The target was a helix-turn-helix protein from Bacteroidota.

Target sequence: MDRLQNRSGVLQAVIDDIHQSNGQLSISKLAERNSISIRQLERNFKTHVGITPKEYSNIVRFQNALAAIKSPDMKRSLLDIAFEYGYYDHSHLTNEIKRNTGLSPSQL

Starting nanobody (VHH), numbered sequentially along the chain: EVQLVESGGGLVKPGGSLRLSCAASGFRLEYYTMAWFRQAPGKEREFVSAINSDDDTEYADSVKGRFTISRDNAKNSLYLQMNSLRAEDTAVYYCAATPPDVDPDLPGDWRVWGQGTLVTVSS

Backbone model:
Amino acid sequence: MDRLQNRSGVLQAVIDDIHQSNGQLSISKLAERNSISIRQLERNFKTHVGITPKEYSNIVRFQNALAAIKSPDMKRSLLDIAFEYGYYDHSHLTNEIKRNTGLSPSQL
Amino acid sequence: EVQLVESGGGLVKPGGSLRLSCAASGFRLEYYTMAWFRQAPGKEREFVSAINSDDDTEYADSVKGRFTISRDNAKNSLYLQMNSLRAEDTAVYYCAATPPDVDPDLPGDWRVWGQGTLVTVSS
């Protein structure tokens, strides 16, 4: 099998793992699970995706957290949502929302 | 709802063993840094052991070689195997969790705590 084709298949497997974990797997674990070095993983993302695997993971994590905020459960506070999706606290998530949308959570 | 619930505490003689469990709900503990802390009567809460999302472990010097932290991701549970127990191990043991972006060595940065389980080591 061609190394380029094998690396493309590995890159897709890593992307699938990121989405299935809601962006919460560490870069170390992503590399380990897919039998690729961290350096190769970073290189493949830079070349084919244009951002780092960490940046991609953070986007996926944010997208899932935002979807949860927009479909609120009466039992889930913003603090619970922030923790469920791997943010330190609701301030961390609030800052990410502001940075990416220009809005506060209450304006969503 | 995000929760941690400890179990497995009890009365044990010096030199004995106990296995503590901590069941997590509302998040997948495999993505988090998980820890055990303990608090003896009249003392401050102290670090016992931690395991991060990369399965790296850390132990307080006082428990190294006697205690083993582990987790079962399928059961979403954290464990502490305590061997060669001593009277000084008597305490309420707490399970705690924090996201991996947080330095586990900083006190007060742990976001989620269980209610605790009492371990008594006595003759």

Every structure and outcome here was computed, so all statements about binding are predictions and none is a measurement.

## Trial 1: Y31L

Binder Y31, in CDR1, lay against target S21, Q24 and L25. Swapping it for leucine was disfavored by the calculation, and the starting design stayed. The variant could not be placed reliably on the target. A short, branched side chain may have covered this patch less well than a broad ring.

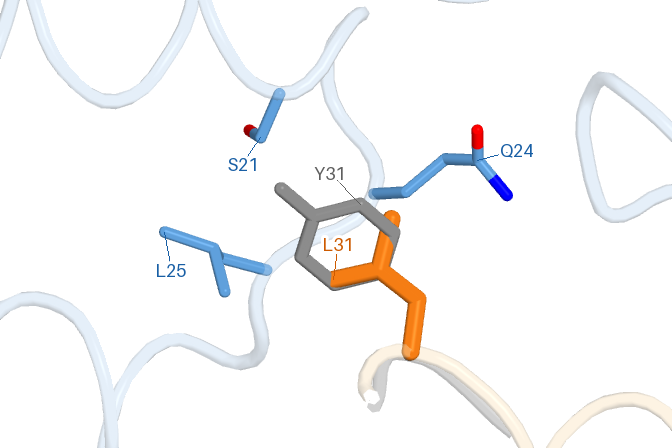
Y31L beside target S21, Q24 and L25, with the old side chain in gray, the new one in orange and target residues in blue. Only one of the repeated predictions is pictured each time, with dashes for its possible hydrogen bonds; the text goes by what most predictions agree on, which may be fewer bonds.

## Trial 2: V112L

This swap lengthened binder V112, a CDR3 residue touching target F83. It scored level with the starting design and was not kept. Leucine still met F83, but binder R111 lost its contact with that ring, so any gain from the extra carbon may have been offset next door.

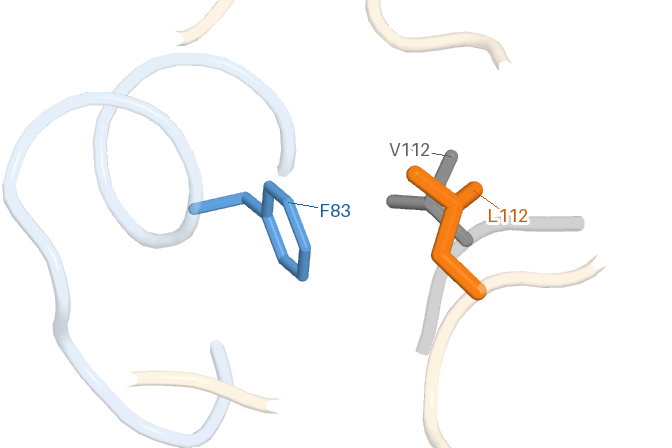
V112L beside target F83.

## Trial 3: S53N

In CDR2, binder S53 only grazed target S26 and K29. With asparagine there, the variant outperformed the start in silico and became the best design so far. N53 touched the same pair just as lightly, while binder D101 lost its salt bridge to target R61. These contacts did not explain the gain.

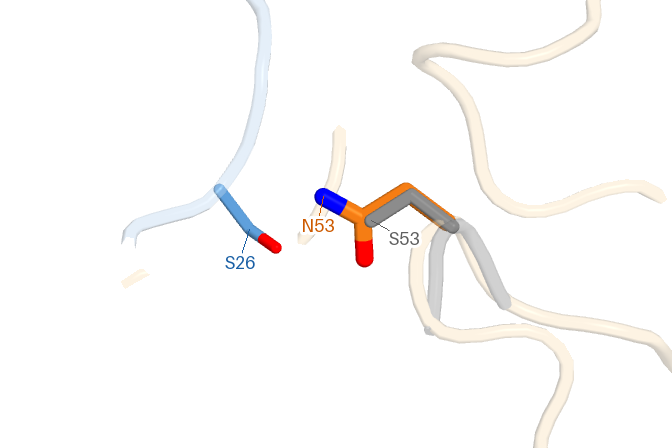
S53N beside target S26.

## Trial 4: N53L

Leucine replaced the binder's new N53, at the fringe of target S26 and K29. The variant scored far below the best design so far, and asparagine stayed. No dependable binding arrangement emerged. Since serine and asparagine both supported a modelled complex, this site probably suited a small polar group better than a hydrophobic one.

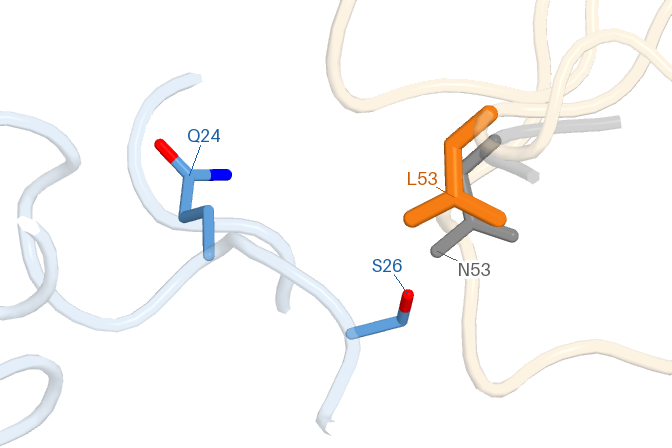
N53L with target Q24 and S26.

## Trial 5: V112W

Binder V112, resting on target F83, was swapped for tryptophan. The calculation strongly disfavored the change, which was dropped. The binder's placement became uncertain. Given that leucine had been tolerated, there may have been room for a modest aliphatic side chain but not a rigid double ring.

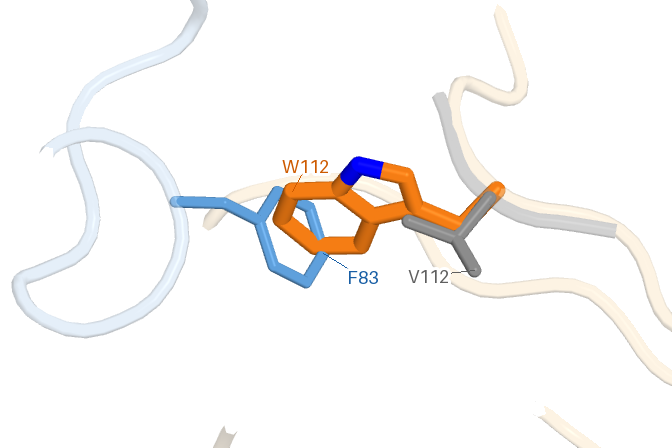
V112W laid onto the earlier design's pose, beside target F83.

## Trial 6: T98V

Binder T98, in CDR3, brushed target F83, and valine replaced its hydroxyl with a methyl group. The swap was computed to be favorable and joined S53N in the best design so far.

V98 sat against target Y88. Elsewhere in the loop, binder D101 gained a salt bridge to target K54, binder V102 settled against Y88, and binder D109 formed a backbone hydrogen bond with Y88. A nonpolar side chain of nearly the same shape probably suited the aromatic surface and helped seat the surrounding loop.

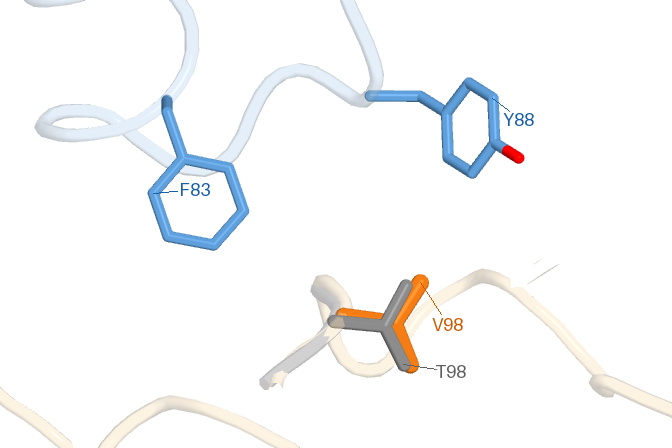
T98V with target F83 and Y88.

## Trial 7: D109N

Asparagine removed the charge of binder D109, the CDR3 residue sharing a backbone hydrogen bond with target Y88. The variant underperformed badly in silico and was discarded. It gave no trustworthy complex. A backbone bond alone would not obviously require aspartate, so the carboxylate may have helped hold the loop's shape.

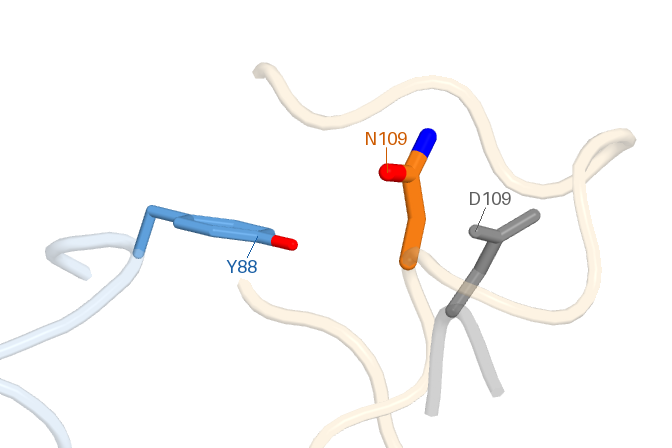
D109N beside target Y88.

## Trial 8: Y31H

Histidine took the place of binder Y31, which covered target S21, Q24 and L25. The result fell far below the best design so far in the calculation, and tyrosine stayed. The variant's position on the target was unresolved. A ring alone was apparently insufficient, perhaps because histidine is smaller and more polar.

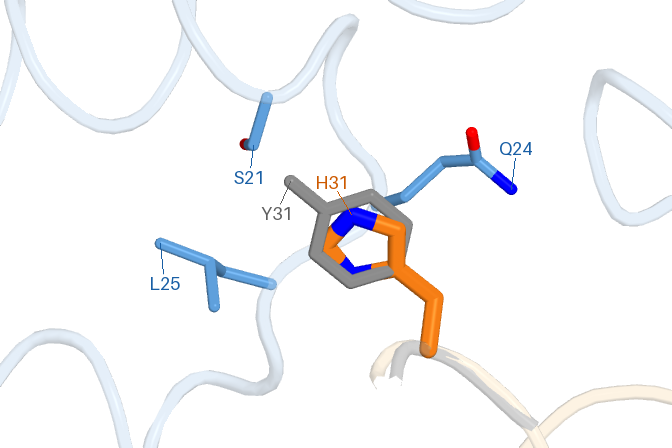
Y31H laid onto the earlier design's pose, with target S21, Q24 and L25.

## Trial 9: N52D

This swap put a negative charge at binder N52, a CDR2 residue with no consistent target contact. It was computed to be roughly neutral and was not carried forward. D52 found no lasting partner on the target either, which probably explained the indifference.

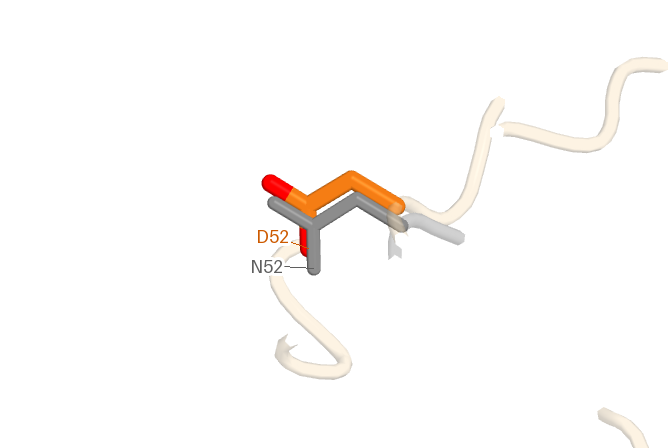
N52D, with no target residue near enough to draw.

## Trial 10: P99W

Binder P99, in CDR3, nestled against target F83, G86 and Y88. Tryptophan there was computed to be highly unfavorable, so proline remained. No convincing docked arrangement was found. The swap both added bulk and released proline's backbone constraint, and either could have spoiled a close fit.

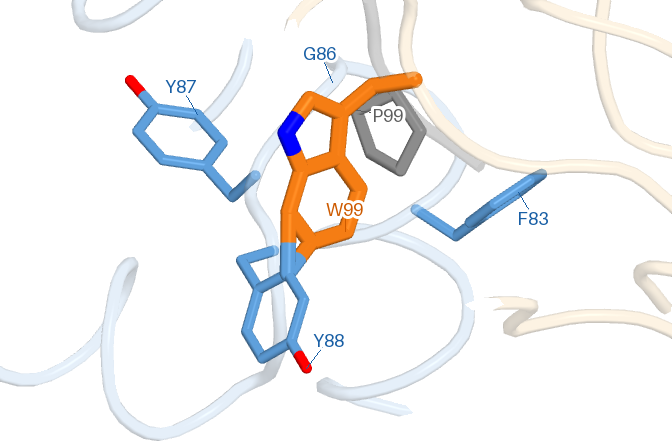
P99W with target F83, G86, Y87 and Y88.

## Trial 11: D109I

Binder D109, with its backbone hydrogen bond to target Y88, was changed to isoleucine. This scored far below the best design so far and was set aside. The complex was too uncertain to assign contacts. With both a polar and a hydrophobic replacement disfavored, the loop plausibly depended on aspartate's charge or hydrogen-bonding pattern.

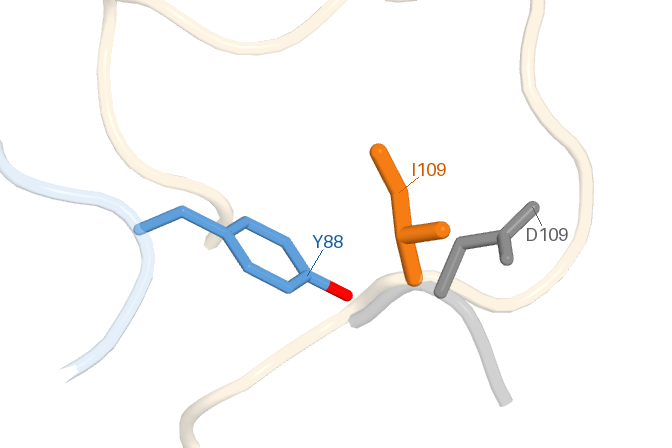
D109I laid onto the earlier design's pose, beside target Y88.

## Trial 12: F27S

In CDR1, binder F27 leaned on target F83. Its swap to serine was heavily disfavored by the calculation and was not kept. The binder no longer had a well-defined placement. A small hydroxyl group probably could not replace the ring's nonpolar contact, or any support it gave CDR1.

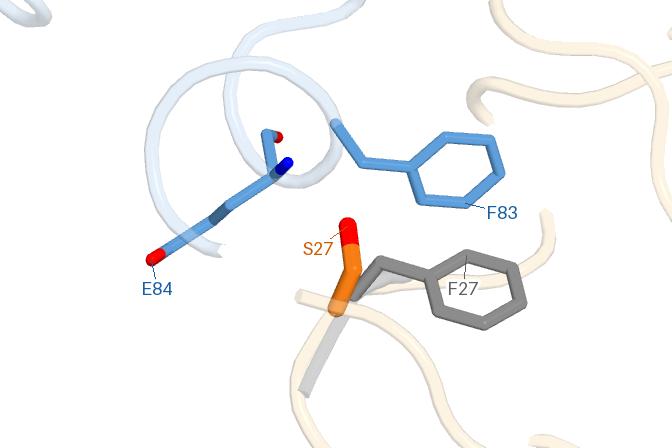
F27S laid onto the earlier design's pose, with target F83 and E84.

## Trial 13: Y32V

Binder Y32, in CDR1, hydrogen-bonded to target Q24 and the backbone of F83, E84 and G86, while pressing against F83 and G86. Valine in its place underperformed in silico and was dropped. V32 kept only a glancing contact with F83. The ring and hydroxyl had gone together, so this trial could not separate their roles.

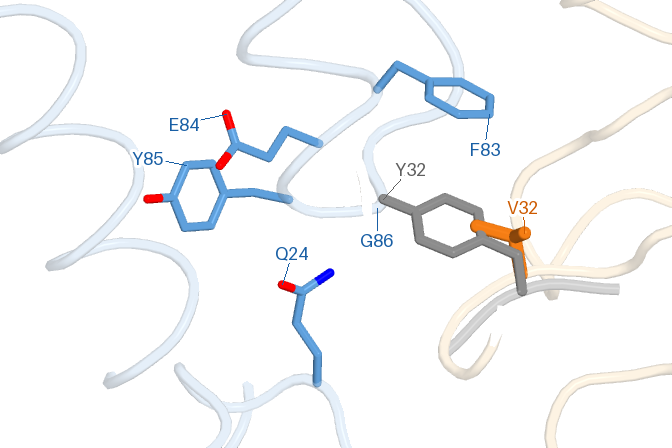
Y32V with target Q24, F83, E84, Y85 and G86.

## Trial 14: Y31L

Leucine again replaced binder Y31 over target S21, Q24 and L25, now alongside S53N and T98V. It scored far below the best design so far, and tyrosine was retained. L31 reached Q24 and L25 but not S21. As with histidine, the likely shortcoming was a side chain too small to span the patch.

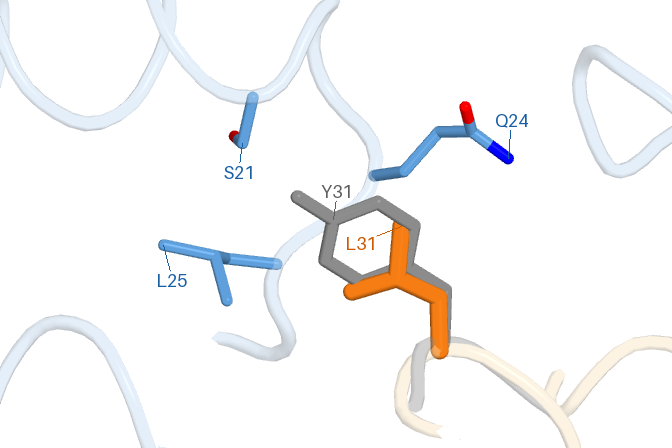
Y31L with target S21, Q24 and L25.

## Trial 15: D101G

Glycine removed the side chain of binder D101, in CDR3, which formed a salt bridge with target K54. The swap was computed to be unfavorable and was not adopted. G101 made no persistent target contact. The cost could have come from the missing charge pair, a more flexible loop, or both.

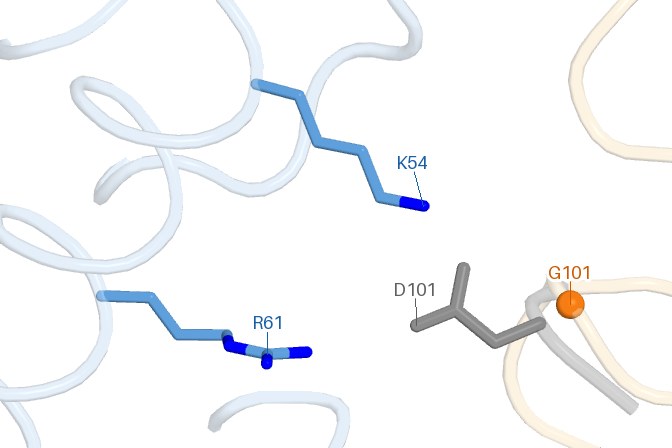
D101G with target K54 and R61.

## Trial 16: Y32F

This swap removed only the hydroxyl of binder Y32, which touched target F83 and G86 and hydrogen-bonded to target Q24 and nearby backbone. The variant scored above the best design so far and took its place.

F32 lay against target F83, E84 and G86 without those hydrogen bonds. Read alongside Y32V, this suggested that the ring was the valuable part. A buried hydroxyl must give up its bonds to water, and its bonds to the target may not have repaid that cost.

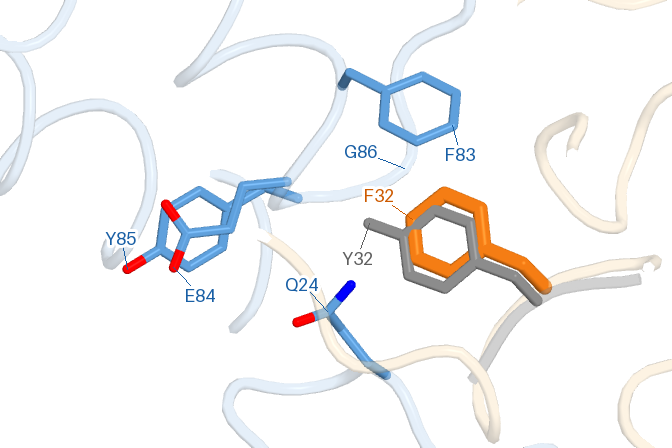
Y32F with target Q24, F83, E84, Y85 and G86.

## Trial 17: L106I

Binder L106, a CDR3 residue without a regular target contact, was swapped for its isomer isoleucine. The calculation disfavored it, and leucine stayed. I106 did reach target Y88, so an added contact was no guarantee of improvement. Branching closer to the backbone may have strained the loop.

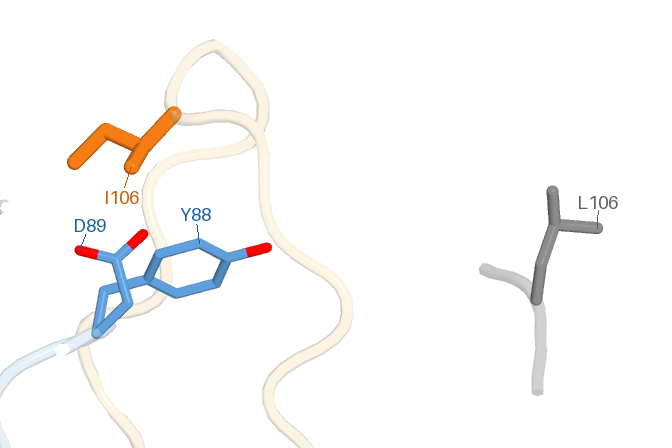
L106I with target Y88 and D89, the old binder laid onto the new pose.

## Trial 18: E58Y

Tyrosine replaced binder E58, a CDR2 residue that had no stable contact with the target. The variant underperformed the best design so far in silico and was not kept. Y58 made no such contact either, leaving no explanation at the interface.

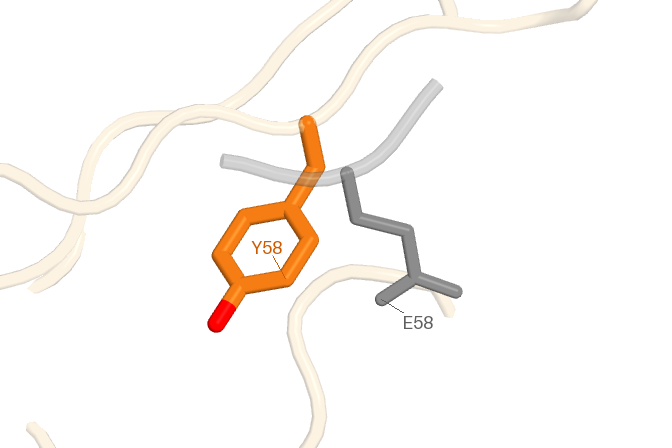
E58Y, with no target residue near enough to draw.

## The resulting design

The overall best design carried S53N, T98V and Y32F. It scored far above the start, and its interface was predicted with moderate confidence.

Final sequence: EVQLVESGGGLVKPGGSLRLSCAASGFRLEYFTMAWFRQAPGKEREFVSAINNDDDTEYADSVKGRFTISRDNAKNSLYLQMNSLRAEDTAVYYCAAVPPDVDPDLPGDWRVWGQGTLVTVSS

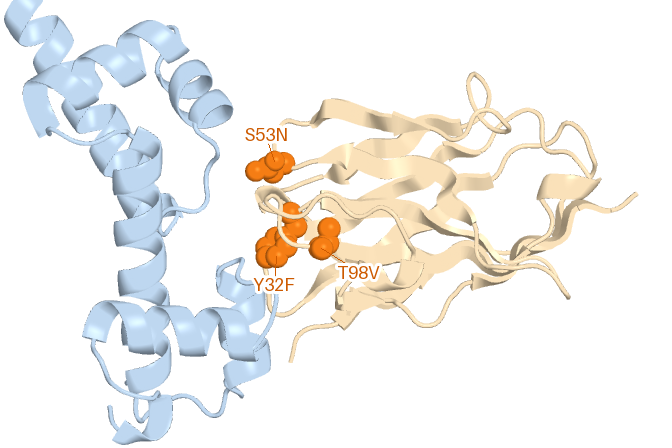
The whole final complex, with the target in pale blue, the binder in pale orange and the side chains changed by Y32F, S53N and T98V as orange spheres.

## What the predictions favored

The modelled interface centered on nonpolar contact with target F83 and Y88. Binder V2, F27, F32 and V112 gathered around F83, binder V98 and V102 met Y88, and binder P99 and R111 touched both. Among the residues tried, the predictions favored phenylalanine at binder positions 27 and 32, valine at 98, proline at 99 and a modest aliphatic side chain at 112.

Around that center, they favored binder Y31 across target S21, Q24 and L25, asparagine at binder position 53, and aspartate at 109 and 101, although the D101 salt bridge was not among the final contacts. Binder D54 hydrogen-bonded to target S26 and binder D55 paired with target K29, but neither was varied.

The predictions argued against shrinking the binder's rings at 27, 31 or 32, putting tryptophan at 99 or 112, placing leucine at 53, or removing the aspartate at 101 or 109. L106I and E58Y were also disfavored, for less clear reasons. The swaps they rewarded changed size only a little, and the two at the aromatic center each gave up a hydroxyl while keeping the side chain's shape.